# Designing a nanobody against a Xanthomonas lytic transglycosylase domain-containing protein

Target: MLLEFMDLAQQCAPTVAPQTMAALVQVESGFNPYAVGVVDGRLARQPVNLEEAVATAQQLEAGGWNFSLGIAQVNRHNLPKYKLTYAQAFDACANLRVGRD

Starting nanobody, numbered sequentially like the target: QVQLQESGGGLVQAGGSLRLSCTASGRTSGIDVVGWFRQAPGKDREFVAAIQWSGGRTDNAGSVKGRFTISRDNAKNTVYLQMNSLKPEDTAVYYCAALAPPGPGSTVFYLYWGQGTQVTVSS

Folding the sequences together gives this model.
């Protein structure tokens, strides 16, 4: 799992040392590509698949919440800047690529 | 805990109308948002519409804007999806979902799901 992440980090965010990215991702999401972090709140249980994660993001948006998405916890307000949908934001590679910025 | 039960699905001809119901039970006083999602065979589940429980603000997906209306009956703890001008492309299993805390005074949220109701639109 960690070794598999190191390969992904090297591929998707090569300008950041894989060990640095792993430390960030451990703190941010515990390596959960479907993680959703709510500003001034939290989920009792994190999504375990893409379908659940996207639905959670949609509901949080409808409720007026601010939240961060994915393995590196990219804030929802940054998604338009990178032209990402919620589904794309949960892709670990795309998330890491945006998160390094 | 919140439990959700969908009803009102069925077979309808294109151009017709159908009203889905999502009835909430359990700890309903803390519900923040109720939404409708749908899943057609071989496709991902997609957002349809949502309503804030307290304020009545609604959001609709672009694909159903102008045709579907989400509403709420406070007295019955029920959210409705009125579906008009139905198209064969609207054929799917429709799910309701509720964003709510597991207990009173909590800022911790769960996303609770219903079991789904089938809508089939024939041409």

Every structure and binding effect here is a computer prediction, not a measurement.

## Round 1: D32->M

Problem: Binder D32, in CDR1, hydrogen-bonds to target W65. Is D32->M a good idea or a bad one?

Solution: Bad idea; predicted binding drops, so the starting design remains the parent. The variant cannot be placed reliably. Losing the acidic group may be the cost.

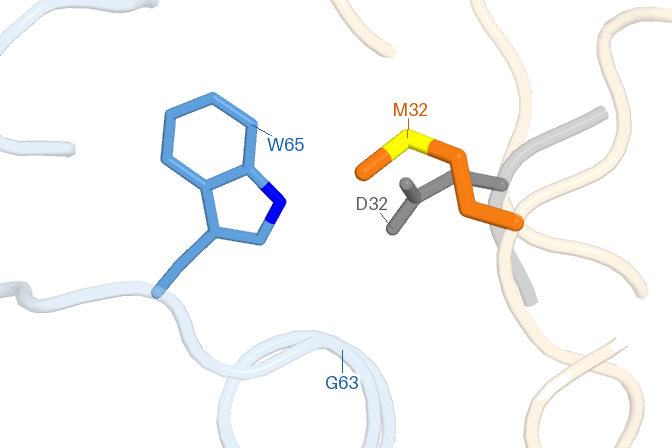
D32->M near target G63 and W65, with the old side chain gray, the new one orange and target residues blue. The close-ups each come from a single predicted structure, whose polar contacts are dashed; the text follows the consensus of the predictions, so the two can differ.

## Round 2: L111->R

Problem: Binder L111, in CDR3, rests against target helix residues A55 and Q59. What's the verdict on L111->R?

Solution: Unfavorable: weaker predicted binding, with an uncertain pose. A long, charged side chain probably fits poorly against alanine's methyl group.

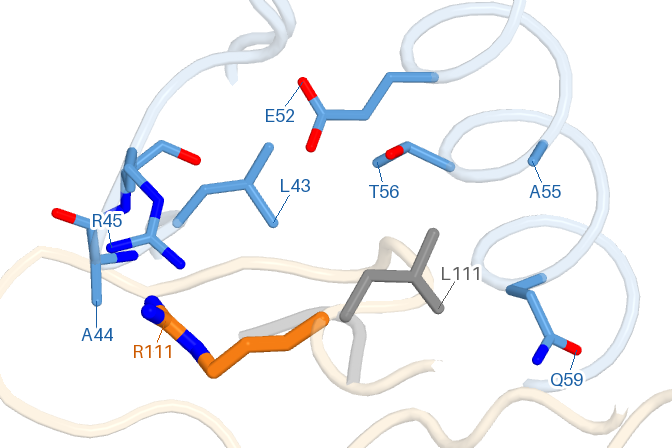
L111->R overlaid on the parent's pose, near target A55, T56 and Q59.

## Round 3: V33->I

Problem: CDR1's V33 contacts target A62. True or false: with V33->I, the nanobody binds less well than the parent.

Solution: True, as modelled, and no dependable pose emerges. Isoleucine adds just one carbon, so space may be tight.

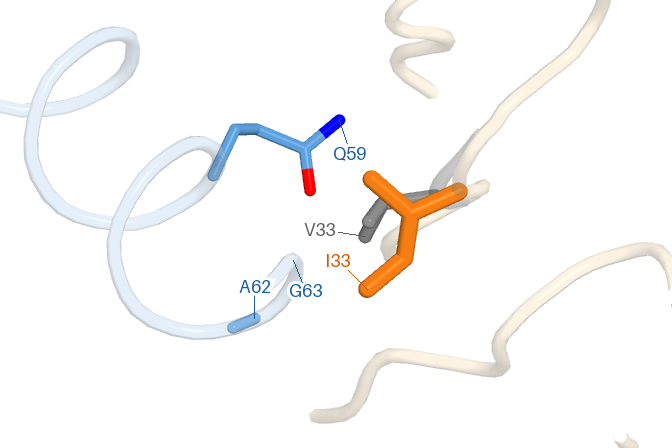
V33->I beside target Q59, A62 and G63.

## Round 4: V34->R/L99->G/Y110->R

Problem: CDR1's V34 grazes target Q59. In CDR3, L99 meets target Q59 and L60, and Y110 meets target A44 and R45. How would V34->R/L99->G/Y110->R change engagement?

Solution: It weakens predicted engagement and leaves the pose unresolved. Removing leucine's bulk or adding positive charge near target R45 could hurt, but the effects are inseparable.

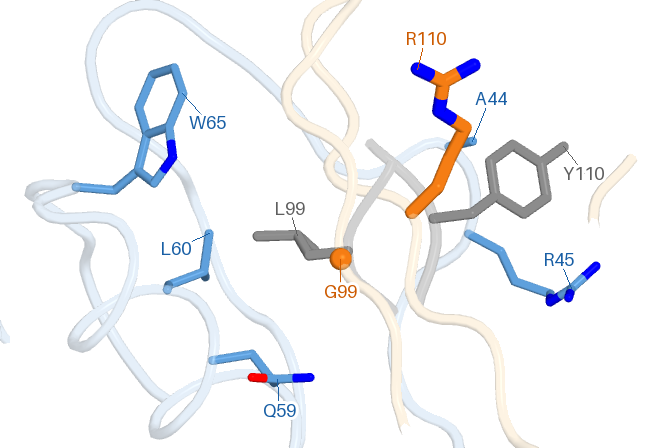
L99->G/Y110->R overlaid on the parent's pose, near target A44, R45, Q59 and L60.

## Round 5: F109->M

Problem: CDR3's F109 pairs its backbone with target R42 and A44 and leans on target W65. F109->M: good idea or bad?

Solution: Bad idea; computed affinity falls, and the placement is unreliable. Flexible methionine may support W65 less firmly.

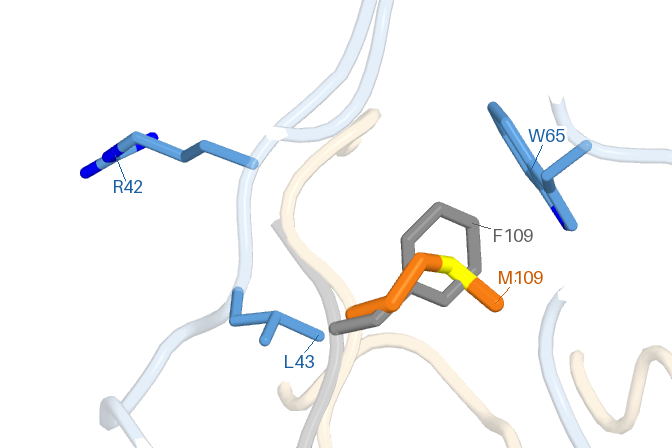
F109->M near target R42, L43 and W65.

## Round 6: T107->R

Problem: CDR3's T107 hydrogen-bonds to target R42, backbone to backbone. What's the verdict on T107->R?

Solution: Favorable: stronger predicted binding, making this the new parent. R107 keeps that bond, hydrogen-bonds to the backbone of target D40, and lies against D40 and W65. Arginine's reach and hydrogen-bond donors likely suit this loop.

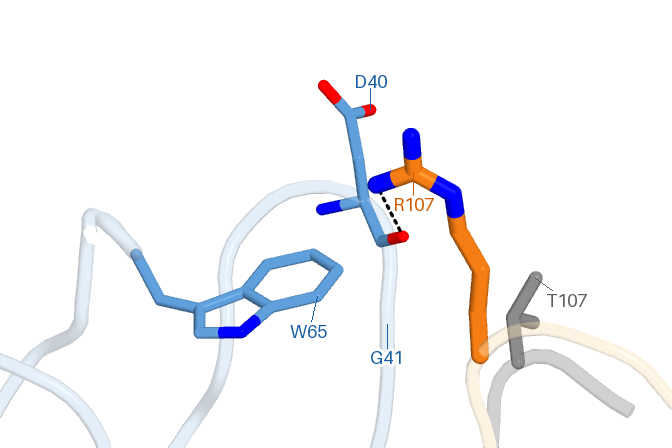
T107->R beside target D40, G41 and W65.

## Round 7: A97->N

Problem: Binder A97, in CDR3, makes a backbone hydrogen bond with target Q59. True or false: A97->N makes the nanobody bind less well.

Solution: False; it is predicted to bind about as well, and the parent stays. N97 hydrogen-bonds to and presses against Q59, while binder L111 picks up target T56. The added contacts may merely repay the cost of burying an amide.

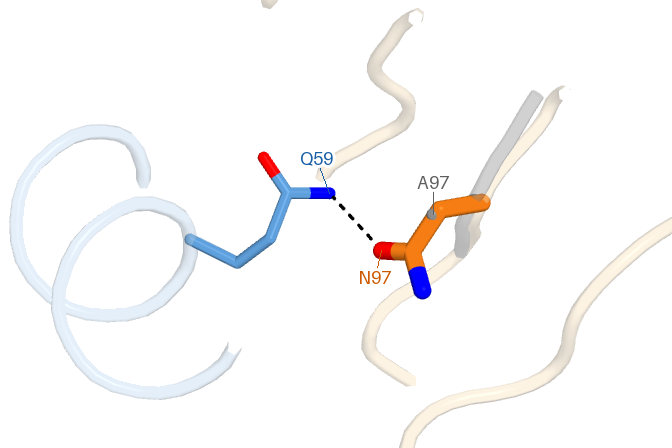
A97->N beside target Q59.

## Round 8: D32->E

Problem: Binder D32 hydrogen-bonds to target W65 in the starting design. How would D32->E change the parent's engagement?

Solution: It strengthens predicted engagement and is carried forward. E32 keeps the negative charge yet only brushes W65, so the contacts don't explain the gain.

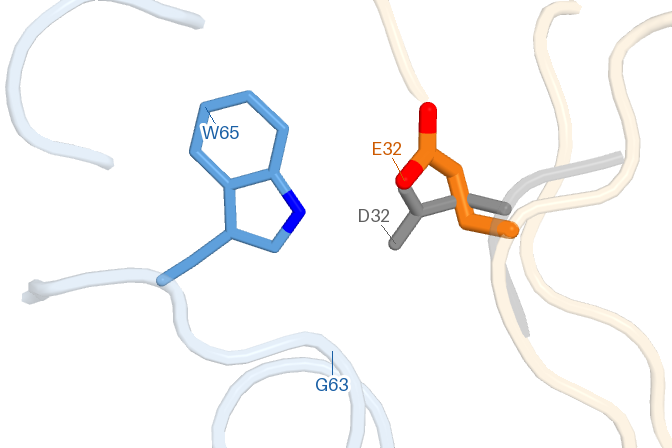
D32->E near target G63 and W65.

## Round 9: E32->V/D59->Y/F109->N

Problem: Binder E32 skims target W65, and CDR2's D59 skims target A62. Binder F109 holds target R42, A44 and W65. Is E32->V/D59->Y/F109->N a good idea?

Solution: Bad idea; predicted binding drops sharply, with no trustworthy pose. Losing the acids or putting a polar amide against W65 could each contribute.

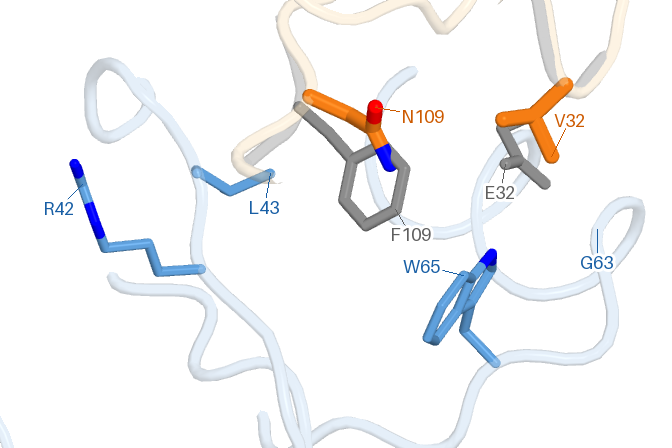
E32->V/F109->N overlaid on the parent's pose, near target R42, L43, G63 and W65.

## Round 10: R107->Y

Problem: Binder R107 engages target D40, R42 and W65. What's the verdict on R107->Y?

Solution: Strongly unfavorable: much weaker predicted binding and an unsettled pose. A rigid, neutral ring probably cannot reproduce arginine's grip on D40.

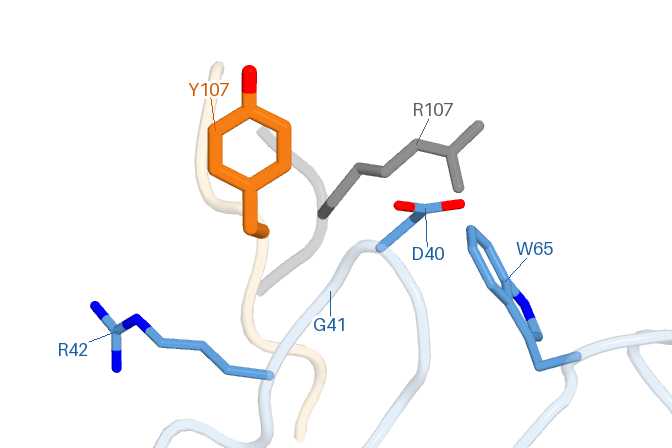
R107->Y overlaid on the parent's pose, near target D40, R42 and W65.

## Round 11: F109->W

Problem: Binder F109 sits against target W65 while pairing with the backbone of target R42 and A44. True or false: F109->W binds less well than the parent.

Solution: True, by prediction. W109 keeps those interactions and reaches target V38 and G41, while binder E32, V33 and L99 close in on W65. More contact brings no benefit, perhaps because the larger ring crowds the site.

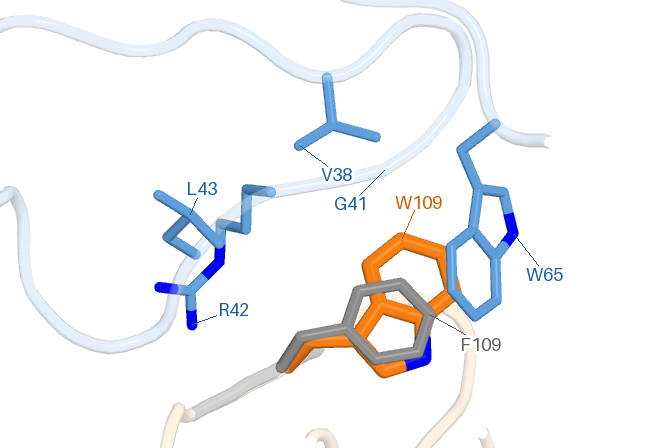
F109->W among target V38, G41, R42 and W65.

## Round 12: R107->K/V108->W/F109->L

Problem: In CDR3, R107 meets target D40, R42 and W65; V108 meets R42 and A44; F109 meets R42, A44 and W65. How would R107->K/V108->W/F109->L change engagement?

Solution: It greatly weakens predicted engagement, and the pose is doubtful. Lysine lacks arginine's broad bonding tip and tryptophan may be oversized, but no replacement can be blamed alone.

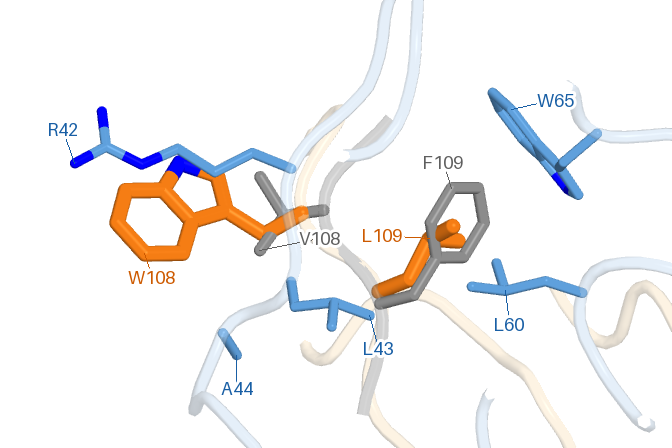
V108->W/F109->L near target R42, A44 and W65.

## Round 13: V33->P/L99->T/Y110->I

Problem: Binder V33 touches target A62, L99 touches target Q59 and L60, and Y110 touches target A44 and R45. V33->P/L99->T/Y110->I: good idea or bad?

Solution: Bad idea; computed affinity falls steeply, without a reliable placement. Proline may distort CDR1, while the smaller CDR3 side chains could leave gaps.

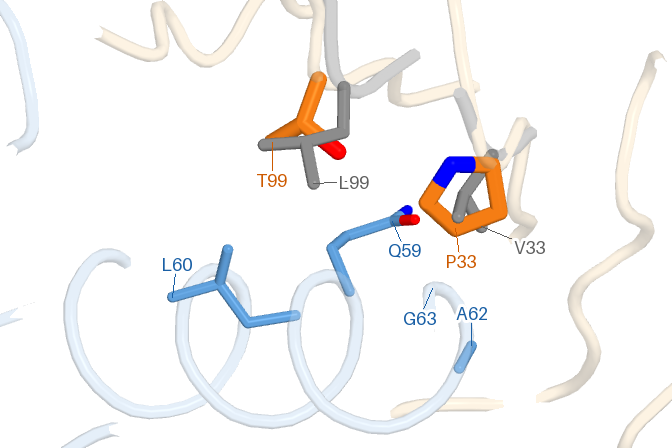
V33->P/L99->T near target Q59, L60 and A62.

## Round 14: V34->L

Problem: CDR1's V34 makes only glancing contact with target Q59. What's the verdict on V34->L?

Solution: Indifferent: no real predicted change, so the parent stands. L34 has no consistent target contact, suggesting this position contributes little directly.

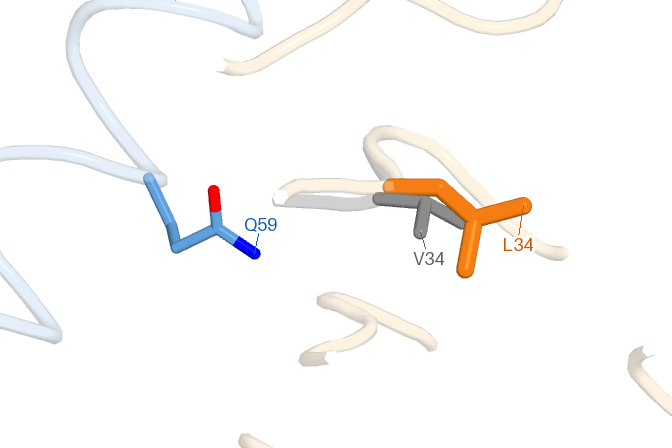
V34->L near target Q59.

## Round 15: P101->S/P102->I/F109->L

Problem: In CDR3, P101 has no lasting target contact, P102 rests on target A44, and F109 engages target R42, A44 and W65. True or false: P101->S/P102->I/F109->L binds less well than the parent.

Solution: False; it is predicted to bind better and becomes the parent. S101 stays clear, I102 only grazes A44, and L109 preserves phenylalanine's contacts. Binder E32 now hydrogen-bonds to and nestles against W65, though binder R45 loses a backbone hydrogen bond with target E51.

Removing the prolines may let CDR3 settle, or leucine may fit better. The credit belongs to the set, especially as L109 also appeared in round 12.

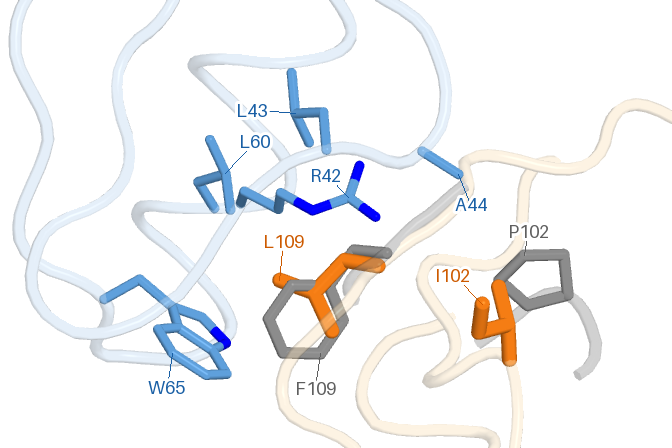
P102->I/F109->L near target R42, A44, L60 and W65.

## Round 16: E32->L/A97->D/L99->Q

Problem: Binder E32 hydrogen-bonds to target W65, A97 makes a backbone bond with target Q59, and L99 contacts target Q59 and L60. How would E32->L/A97->D/L99->Q change engagement?

Solution: It weakens predicted engagement. L32 hardly reaches W65, although D97 hydrogen-bonds to Q59, and Q99 to W65 and Q59's backbone. Binder F47, L111 and W113 gain target A62, L43 and Q59 respectively, while binder V33, F37 and F47 lose A62, A55 and Q58. The new polar bonds seemingly fail to offset the lost and shifted contacts.

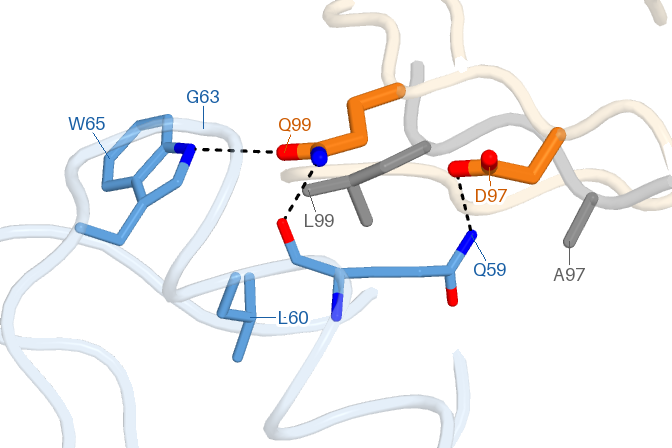
A97->D/L99->Q near target Q59, L60 and W65.

## Round 17: L109->R

Problem: Binder L109 pairs with the backbone of target R42 and A44 and touches target W65. Is L109->R a good idea?

Solution: Bad idea; predicted binding drops. R109 retains the same contacts, so they don't explain it. A charge may be unwelcome near hydrophobic target L43 and L60.

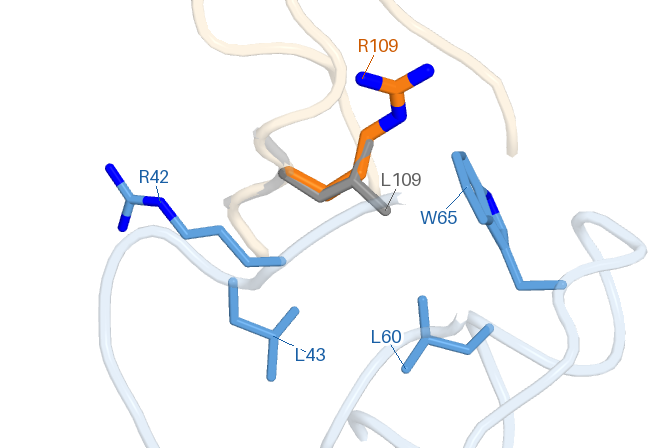
L109->R among target R42, L43, L60 and W65.

## The resulting design

The best design comes from round 15 and carries D32->E/P101->S/P102->I/T107->R/F109->L. It is predicted to bind far better than the start, with moderate confidence in its interface.

Final sequence: QVQLQESGGGLVQAGGSLRLSCTASGRTSGIEVVGWFRQAPGKDREFVAAIQWSGGRTDNAGSVKGRFTISRDNAKNTVYLQMNSLKPEDTAVYYCAALASIGPGSRVLYLYWGQGTQVTVSS

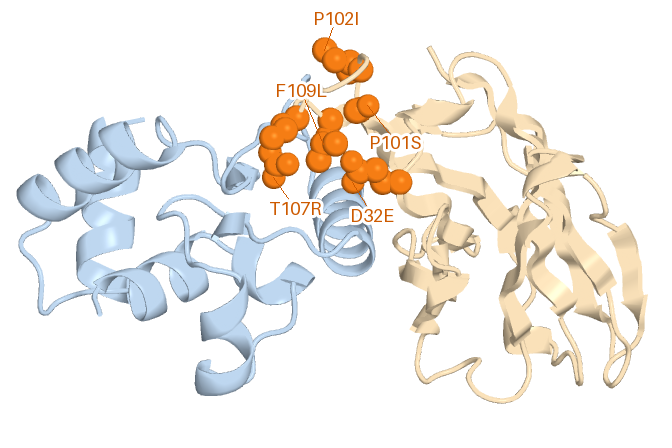
The final complex, with the target pale blue, the binder pale orange and the changed side chains as orange spheres.

## What this target wants

The predictions favor a CDR3 whose residues 107 and 109 pair with the target backbone at R42 and A44, with V108 and Y110 alongside. Around target W65, they favor arginine at binder 107, which also reaches target D40, glutamate at 32, and leucine or phenylalanine at 109.

Along the target helix, the modelled interface relies on largely nonpolar binder residues: V33, A97, L99, L111 and framework F37, F47 and W113. Binder R45 adds a salt bridge to target E51, and binder Q52 hydrogen-bonds to target A62's backbone.

The predictions discourage methionine at 32, isoleucine at 33, tyrosine at 107, arginine at 111, and methionine, tryptophan or arginine at 109. Combinations that replace L99 also fare poorly, and extra contacts alone do not promise stronger predicted binding.